# Fitting a minibinder to a RelE/ParE family toxin

The site on this toxin poses a problem of mixed chemistry. Its strands and loops expose hydrophobic side chains among arginines, glutamates and asparagines. A binder has to cover the greasy patches, which favors close nonpolar contact, without stripping water from charged groups and leaving them unpartnered.

The target is a type II toxin-antitoxin system RelE/ParE family toxin from a Dehalococcoidia bacterium, possibly a single domain of it. Nothing here has been assayed: every structure and every effect on binding is a model's prediction.

Target sequence: MSQTDADRVLSALERYAETGQGDVKPLRGMNNVRRLRHGDYRVFFVVNRVEHRIEVASVRHRREANR

Starting binder, 94 residues: MRRPGRLLKPLIAKYPVIDEKVESVKAHPKGARGLAEEALRAARELLREAKRLLREVERRAGEGPGMAKMIADTLRGMIRMLEEIIRMLERFLA

Predicted structure:
Amino acid sequence: MSQTDADRVLSALERYAETGQGDVKPLRGMNNVRRLRHGDYRVFFVVNRVEHRIEVASVRHRREANR
Amino acid sequence: MRRPGRLLKPLIAKYPVIDEKVESVKAHPKGARGLAEEALRAARELLREAKRLLREVERRAGEGPGMAKMIADTLRGMIRMLEEIIRMLERFLA
């Protein structure tokens, strides 16, 4: 993942944390783990309610052919 | 990376890969035996990892502060989903 794409993903997560805006869905059965879709990226993160933060766990990209 | 979030990160990274393989098996079942076998092996391995981590979290926290409970609840959910996935894959391969 490029530096620019990493910055975009981080900004999308920060917007979600601040405003609730974003294409976010929970992982089925795991209420504390969510997926944000942003462009070609899916970001899986933990909502840490004890420490009041979002913790990125994984970033996945659509297949290269779909750039 | 926070210590509790550090514990969950490797499992959360692996789970979507398995889920994608399962969705592919469902979408294109003809000729999917190899993919299903691969997904089943991965799901069983992740299930073992999740159960091991859950025991460690519960042992360290005892009756546990909120952080330990949050991690344990997440692991229990993942374990339930993996058990459902394994059951489906076993039926597919039977």
């Amino acid at each position: 993942m490029s530096q620019t794409d990493a910055d975009r993903v981080l900004s999308a997560l920060e917007r979600y944390a601040e405003t609730g805006q974003g294409d976010v869905k929970p992982l089925r059965g795991m209420n504390n783990v969510r997926r944000l879709r942003h462009g070609d990226y899916r970001v899986f993160f933990v909502v840490n309610r004890v420490e009041h933060r979002i913790e990125v766990a994984s970033v996945r990209h659509r297949r290269e052919a779909n750039r | 990376m926070r210590r509790p979030g550090r514990l969950l990160k490797p499992l959360i990274a692996k789970y979507p890969v398995i889920d994608e393989k399962v969705e592919s098996v469902k979408a294109h079942p003809k000729g999917a035996r190899g993919l299903a076998e691969e997904a089943l092996r991965a799901a069983r391995e992740l299930l073992r990892e999740a159960k091991r981590l859950l025991r460690e979290v519960e042992r360290r926290a005892g009756e546990g502060p909120g952080m330990a409970k949050m991690i344990a609840d997440t692991l229990r959910g993942m374990i339930r989903m993996l058990e459902e996935i394994i059951r489906m894959l076993e039926r597919f391969l039977a």

The binder meets the site with two helices. Helix 1 runs across the target's Val33, Phe44 and Ala57 and reaches its Glu55 and Arg60. Helix 3 follows the target loop from Arg28 to Asn32 and also meets its Asn48 and Glu51. All mutations are in the binder, and each design is built from and compared with the incumbent, the best design so far.

## Gly77 to Leu

Replacing Gly77 with Leu in helix 3 greatly reduces predicted binding. The glycine only grazes the target's Gly29 and Met30, and with leucine the binder can no longer be placed reliably. Glycine has no side chain, so it may be what lets the helix lie close to this loop.

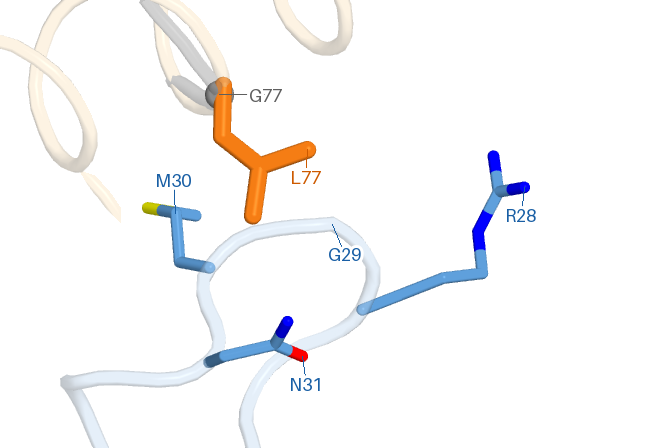
Gly77 to Leu, overlaid on the incumbent's pose near target Arg28, Gly29, Met30 and Asn31, with the old residue gray, the new one orange and the target's residues blue. Only one of the repeated predictions is pictured each time, with dashes for its possible hydrogen bonds; the text goes by what most predictions agree on, which may be fewer bonds.

## Met78 to Tyr

With Met78 changed to Tyr, the modelled interaction gets much weaker. The methionine, in helix 3, rests against the target's Met30, while the variant has no dependable binding position. A flexible chain can probably mold itself to that neighbor better than a rigid ring with a polar tip.

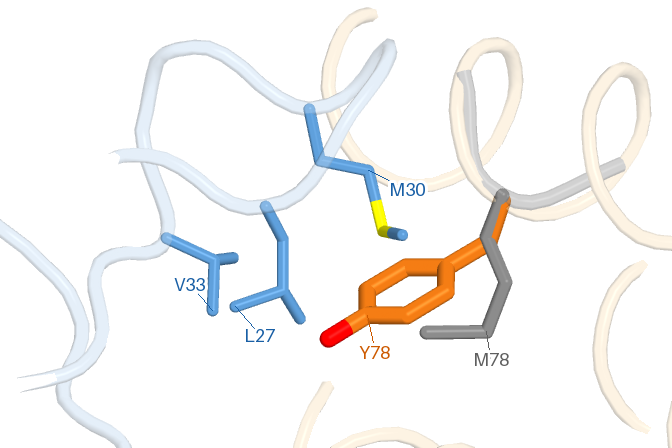
Met78 to Tyr, overlaid on the incumbent's pose beside target Leu27, Met30 and Val33.

## Arg80 to Phe

Mutating Arg80 to Phe has a strongly negative predicted effect. This helix 3 arginine only brushes the target's Gly29, yet the variant's placement becomes uncertain. So slight a contact does not explain the loss.

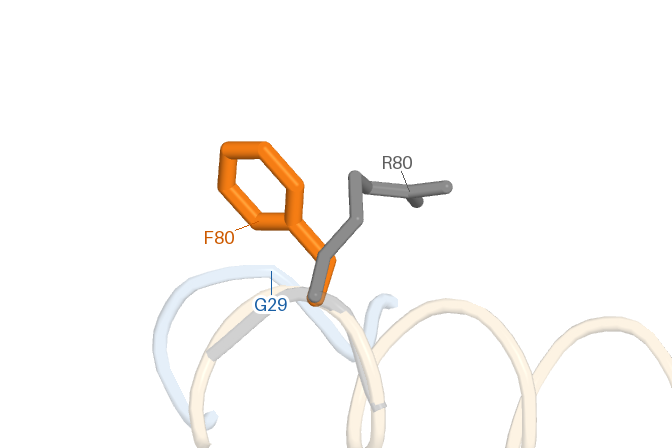
Arg80 to Phe, overlaid on the incumbent's pose near target Gly29.

## Met81 to Lys

The design that changes Met81 to Lys is expected to be a weaker binder. The methionine, in helix 3, lies against the target's Arg28 and Gly29. Lysine is similarly long and flexible, but it brings a positive charge close to that arginine, so a snug contact probably gives way to repulsion.

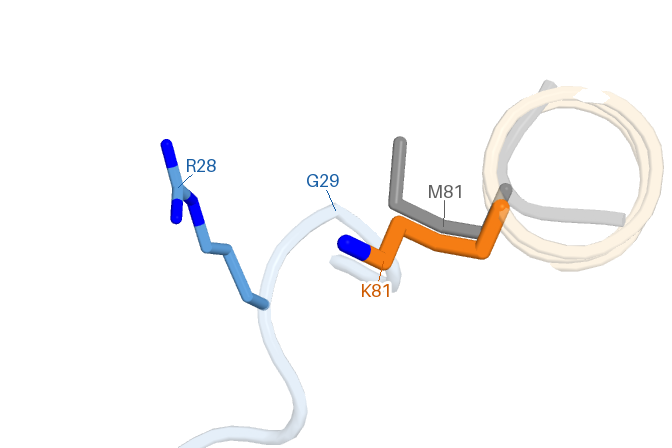
Met81 to Lys beside target Arg28 and Gly29.

## Gly77 to His

Changing Gly77 to His gives a design predicted to bind far more weakly. The light contact with the target's Gly29 and Met30 is replaced by no trustworthy arrangement. A polar ring fares as poorly as leucine, which suggests that size matters more here than polarity.

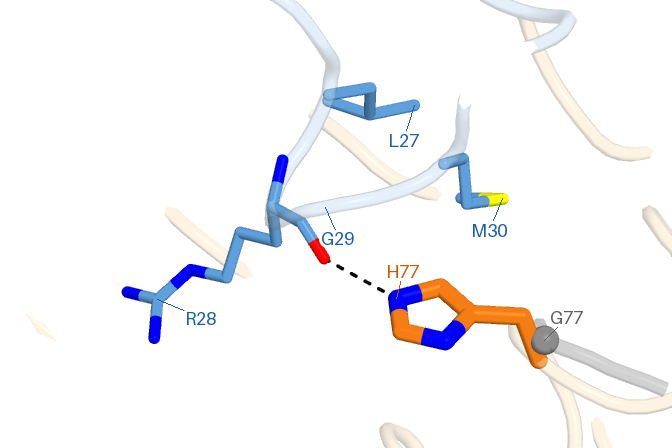
Gly77 to His beside target Leu27, Arg28, Gly29 and Met30.

## Gly77 to Met

For Gly77 to Met, predicted binding is sharply reduced. Again the model cannot settle where the binder sits. Even an unbranched, pliable side chain fails, supporting the inference that the target's Gly29 and Met30 leave little room.

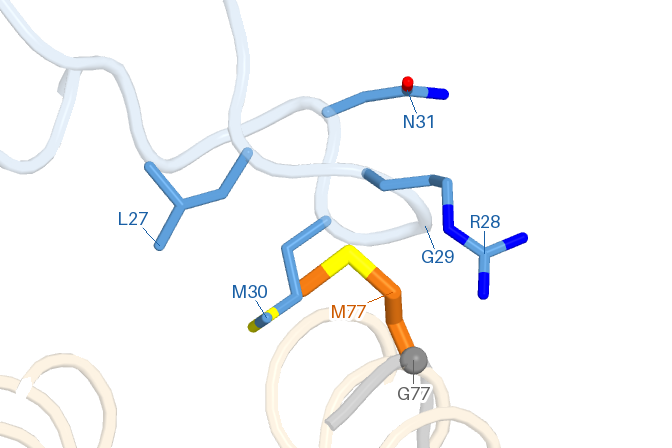
Gly77 to Met, overlaid on the incumbent's pose beside the target loop from Leu27 to Asn31.

## Ala13 to Leu, Val17 to Leu, Glu20 to Leu and Met70 to Arg

Together, Ala13 to Leu, Val17 to Leu, Glu20 to Leu and Met70 to Arg make the modelled interaction much weaker. In the incumbent's helix 1, Ala13 and Val17 skim the target's Ser58 and Arg60, respectively, and Glu20 forms a salt bridge with that arginine. Met70, in helix 3, leans on the target's Asn32 and Asn48.

The variant has no reliable placement. Leucine cannot replace a salt bridge, which is one plausible cost, but the blame cannot be divided among these mutations.

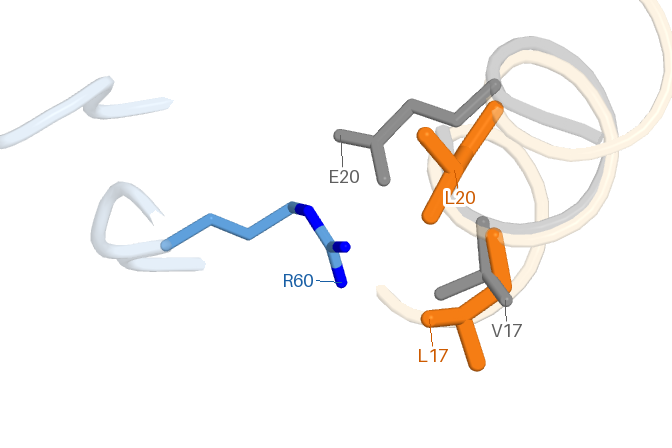
Glu20 to Leu and Val17 to Leu, overlaid on the incumbent's pose near target Arg60.

## Ala13 to Gln

Swapping Ala13 for Gln leaves predicted binding essentially unchanged. Alanine grazes the target's Ser58, and glutamine grazes both its Ala57 and Ser58. Elsewhere, binder Glu20 picks up contact with target Ala65, and binder Met70 with target Arg49, to no clear benefit. Position 13 seems peripheral enough to accept a longer polar side chain, and the incumbent keeps alanine.

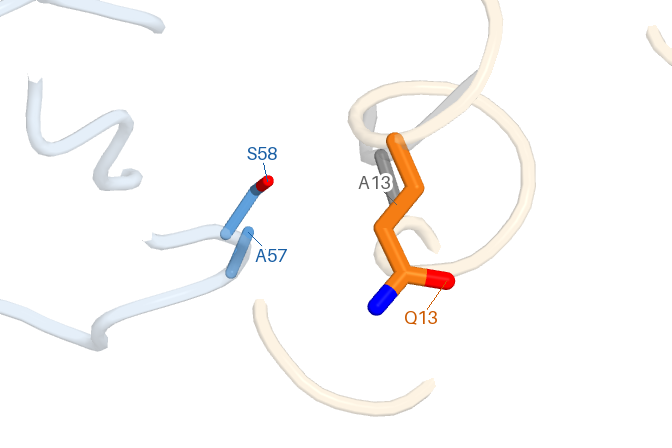
Ala13 to Gln beside target Ala57 and Ser58.

## Ile12 to Asp, Ala13 to Phe, Glu20 to Asp and Met67 to Gly

A design combining Ile12 to Asp, Ala13 to Phe, Glu20 to Asp and Met67 to Gly is expected to be a much weaker binder. In the incumbent, Ile12 of helix 1 covers the target's Val33 and Ala57, and Met67 of helix 3 touches its Glu51.

No convincing complex emerges. Putting a carboxylate on a hydrophobic patch is a likely penalty, since it must shed water without gaining a partner. The added bulk at 13, the shorter reach toward target Arg60 at 20 and the missing side chain at 67 could also contribute.

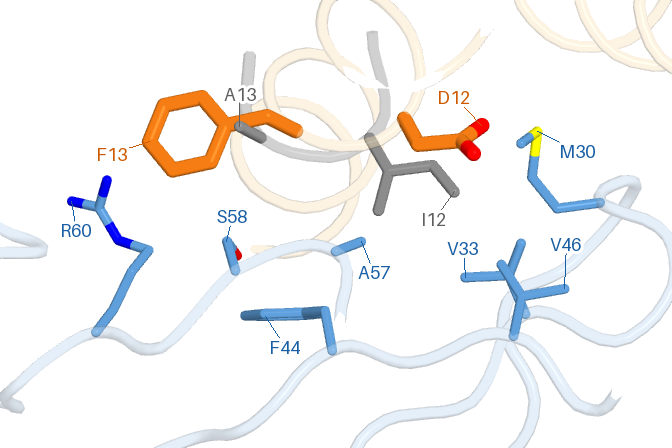
Ile12 to Asp and Ala13 to Phe, with target residues including Val33, Phe44, Ala57 and Ser58.

## Tyr15 to Arg

The predicted effect of Tyr15 to Arg is strongly negative. The tyrosine, in helix 1, lies against the target's Met30, and the arginine variant cannot be positioned with confidence. Aromatic rings pair well with methionine, and a charged, well-hydrated group is probably a poor substitute.

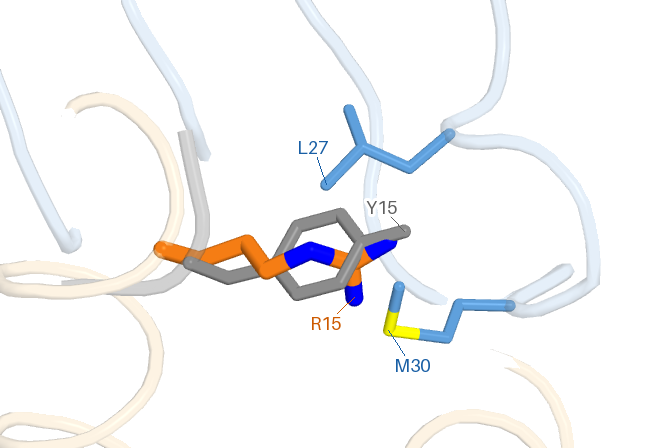
Tyr15 to Arg, overlaid on the incumbent's pose beside target Leu27 and Met30.

## Pro16 to Val

With Pro16 mutated to Val, the binder is predicted to bind more tightly. The proline, in helix 1, contacts the target's Phe44, and valine keeps that contact while also reaching its Arg60. Binder Thr74 gains contact with target Met30, although the backbone hydrogen bond between binder Gly5 and target Glu55 is lost.

Valine may cover this patch more fully, and it restores the backbone NH that proline lacks, which could steady the helix. This design becomes the incumbent.

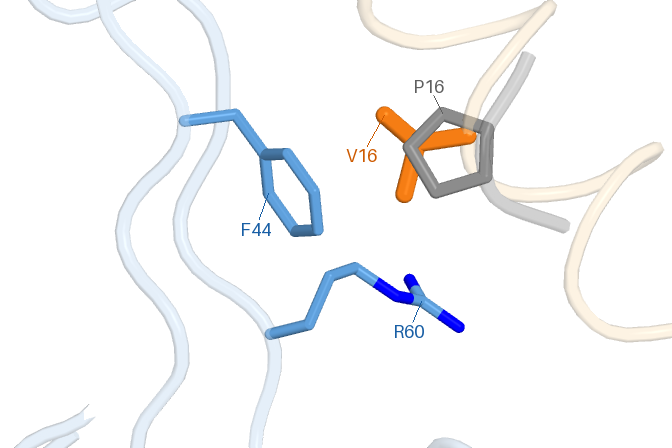
Pro16 to Val beside target Phe44 and Arg60.

## Lys9 to Tyr, Glu20 to Asp, Met70 to Val and Gly77 to His

Predicted binding falls steeply when Lys9 to Tyr, Glu20 to Asp, Met70 to Val and Gly77 to His are combined. Several local contacts nevertheless look attractive. Tyr9 keeps lysine's contact with the target's Ala57 and adds a hydrogen bond to its Glu55. Asp20 forms salt bridges with target Arg42 and Arg60, and His77 rests on target Met30 and hydrogen-bonds to the backbone of target Gly29.

Against that, Val70 gives up methionine's contact with target Asn48 and only brushes target Asn32. Binder Met67 and Thr74 lose their packing against target Glu51 and Met30, respectively. The target's Arg28 gains a salt bridge with binder Glu23 but also a like-charged neighbor, binder Lys26.

His77 is a suspect, having been very costly alone, though its share here is unknown. New hydrogen bonds do not guarantee a better interface.

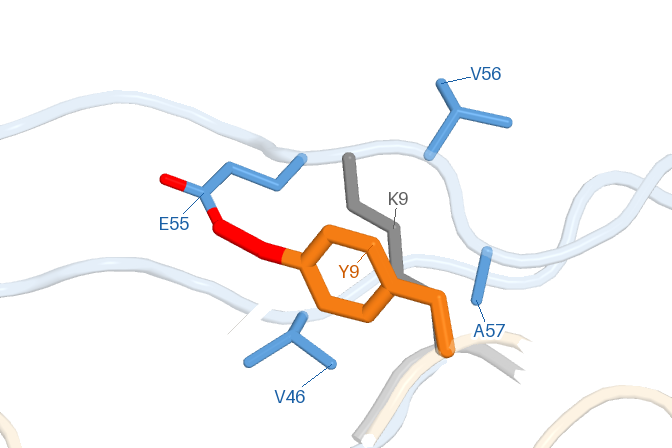
Lys9 to Tyr near target Val46, Glu55, Val56 and Ala57.

## Ile12 to Glu, Val17 to Ala, Thr74 to Ser and Arg80 to Asp

The modelled interaction gets far weaker with Ile12 to Glu, Val17 to Ala, Thr74 to Ser and Arg80 to Asp. The incumbent's Thr74, in helix 3, touches the target's Met30 and hydrogen-bonds to its Asn32, while binder Val17 and Arg80 make only glancing contacts.

The variant's position is unresolved. An acid again replaces the isoleucine over target Val33 and Ala57, and serine lacks threonine's methyl group. Either could hurt, but neither is tested alone.

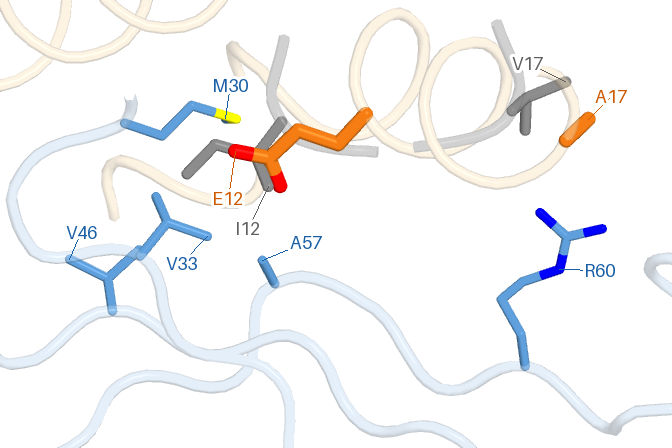
Ile12 to Glu and Val17 to Ala, with target Met30, Val33, Val46, Ala57 and Arg60.

## Lys9 to Arg, Pro10 to Ala, Gly64 to Asp and Met67 to Gln

Combining Lys9 to Arg, Pro10 to Ala, Gly64 to Asp and Met67 to Gln improves predicted binding. In helix 1, Arg9 retains lysine's contact with the target's Ala57 and now lies along its Glu55, forming a salt bridge. Met67 touches target Asn48, Val50 and Glu51 in the incumbent, whereas Gln67 hydrogen-bonds to the asparagine and stays against the valine.

Position 10 makes no lasting target contact with either residue. Asp64, in a binder loop, puts a negative charge near target Glu51, where glycine made no steady contact. The new polar pairings plausibly outweigh that repulsion, but no single mutation can be credited. All four pass into the new incumbent.

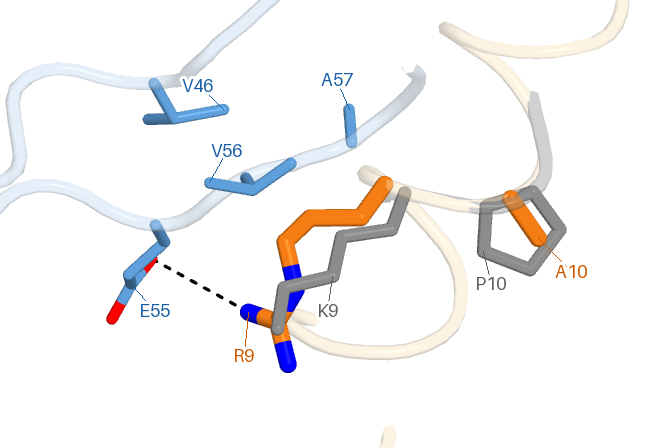
Lys9 to Arg and Pro10 to Ala near target Val46, Glu55, Val56 and Ala57.

## Lys14 to Gln

The predicted effect of Lys14 to Gln is about neutral. Neither side chain at this helix 1 position engages the target steadily, so removing the charge probably matters little. The incumbent keeps lysine.

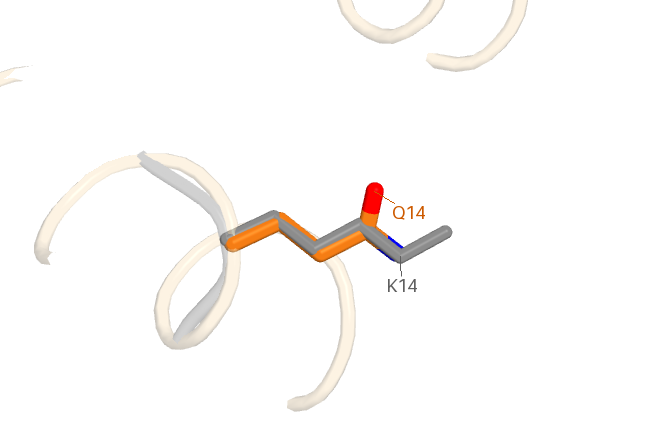
Lys14 to Gln, with no target residue close enough to be drawn.

## Val16 to Leu, Glu20 to Ala, Met70 to Glu and Met78 to His

The design carrying Val16 to Leu, Glu20 to Ala, Met70 to Glu and Met78 to His is predicted to bind much more weakly. In the incumbent, Val16 meets the target's Phe44 and Arg60, and Glu20 bridges its Arg42 and Arg60. Binder Met70 lies against target Val46 and Asn48, and binder Met78 against target Met30.

The model finds no dependable fit for the variant. Alanine cannot form those salt bridges, both methionines become polar, and leucine adds bulk, so several causes are possible.

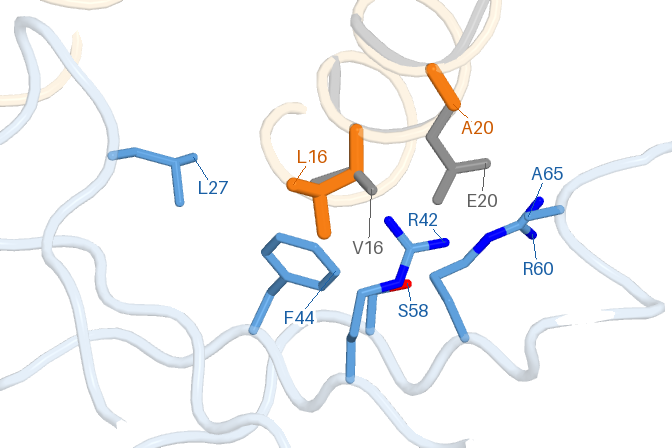
Val16 to Leu and Glu20 to Ala, overlaid on the incumbent's pose, with target residues including Arg42, Phe44, Arg60 and Ala65.

## The resulting design

The best design carries Lys9 to Arg, Pro10 to Ala, Pro16 to Val, Gly64 to Asp and Met67 to Gln. It is expected to be a much stronger binder than the starting design, and its interface is modelled with confidence.

Final sequence: MRRPGRLLRALIAKYVVIDEKVESVKAHPKGARGLAEEALRAARELLREAKRLLREVERRAGEDPGQAKMIADTLRGMIRMLEEIIRMLERFLA

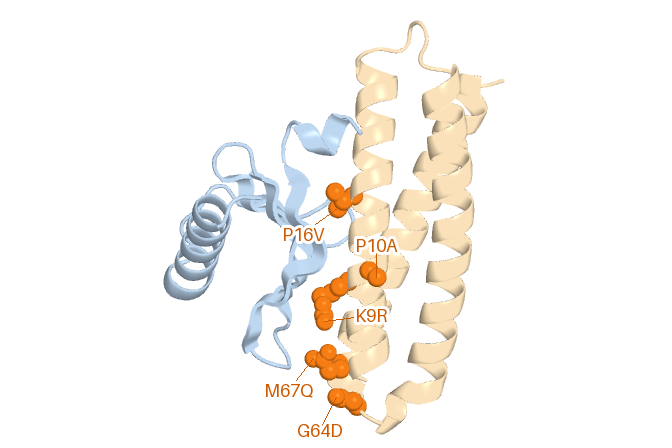
The whole final complex, with the target pale blue, the binder pale orange and the side chains that differ from the start shown as orange spheres.

## What this target wants from a binder

The predictions favor a largely nonpolar center. On binder helix 1, that means Ile12 over target Val33 and Ala57, aromatic Tyr15 against target Leu27 and Met30, and compact Val16 against target Phe44 and Arg60. On helix 3, Thr74 and flexible Met78 also meet target Met30, Met70 covers target Val46 and Asn48, and uncharged Met81 lies along target Arg28 and Gly29.

Around that center, the favored design supplies complementary polar partners: binder Arg9 for target Glu55, Glu20 for target Arg42 and Arg60, Glu84 for target Arg28, and Gln67 for target Asn48. These pairings, like the roles of binder Ile12, Met70 and Thr74, rest on modelled contacts or grouped mutations, so they are less certain.

The predictions argue most consistently against bulk at binder position 77, where glycine is preferred to every replacement tried. They also disfavor Arg at 15, Tyr at 78, Phe at 80, a positive charge at 81 and, more tentatively, acids at 12. Positions 13 and 14 each accept glutamine with no predicted gain.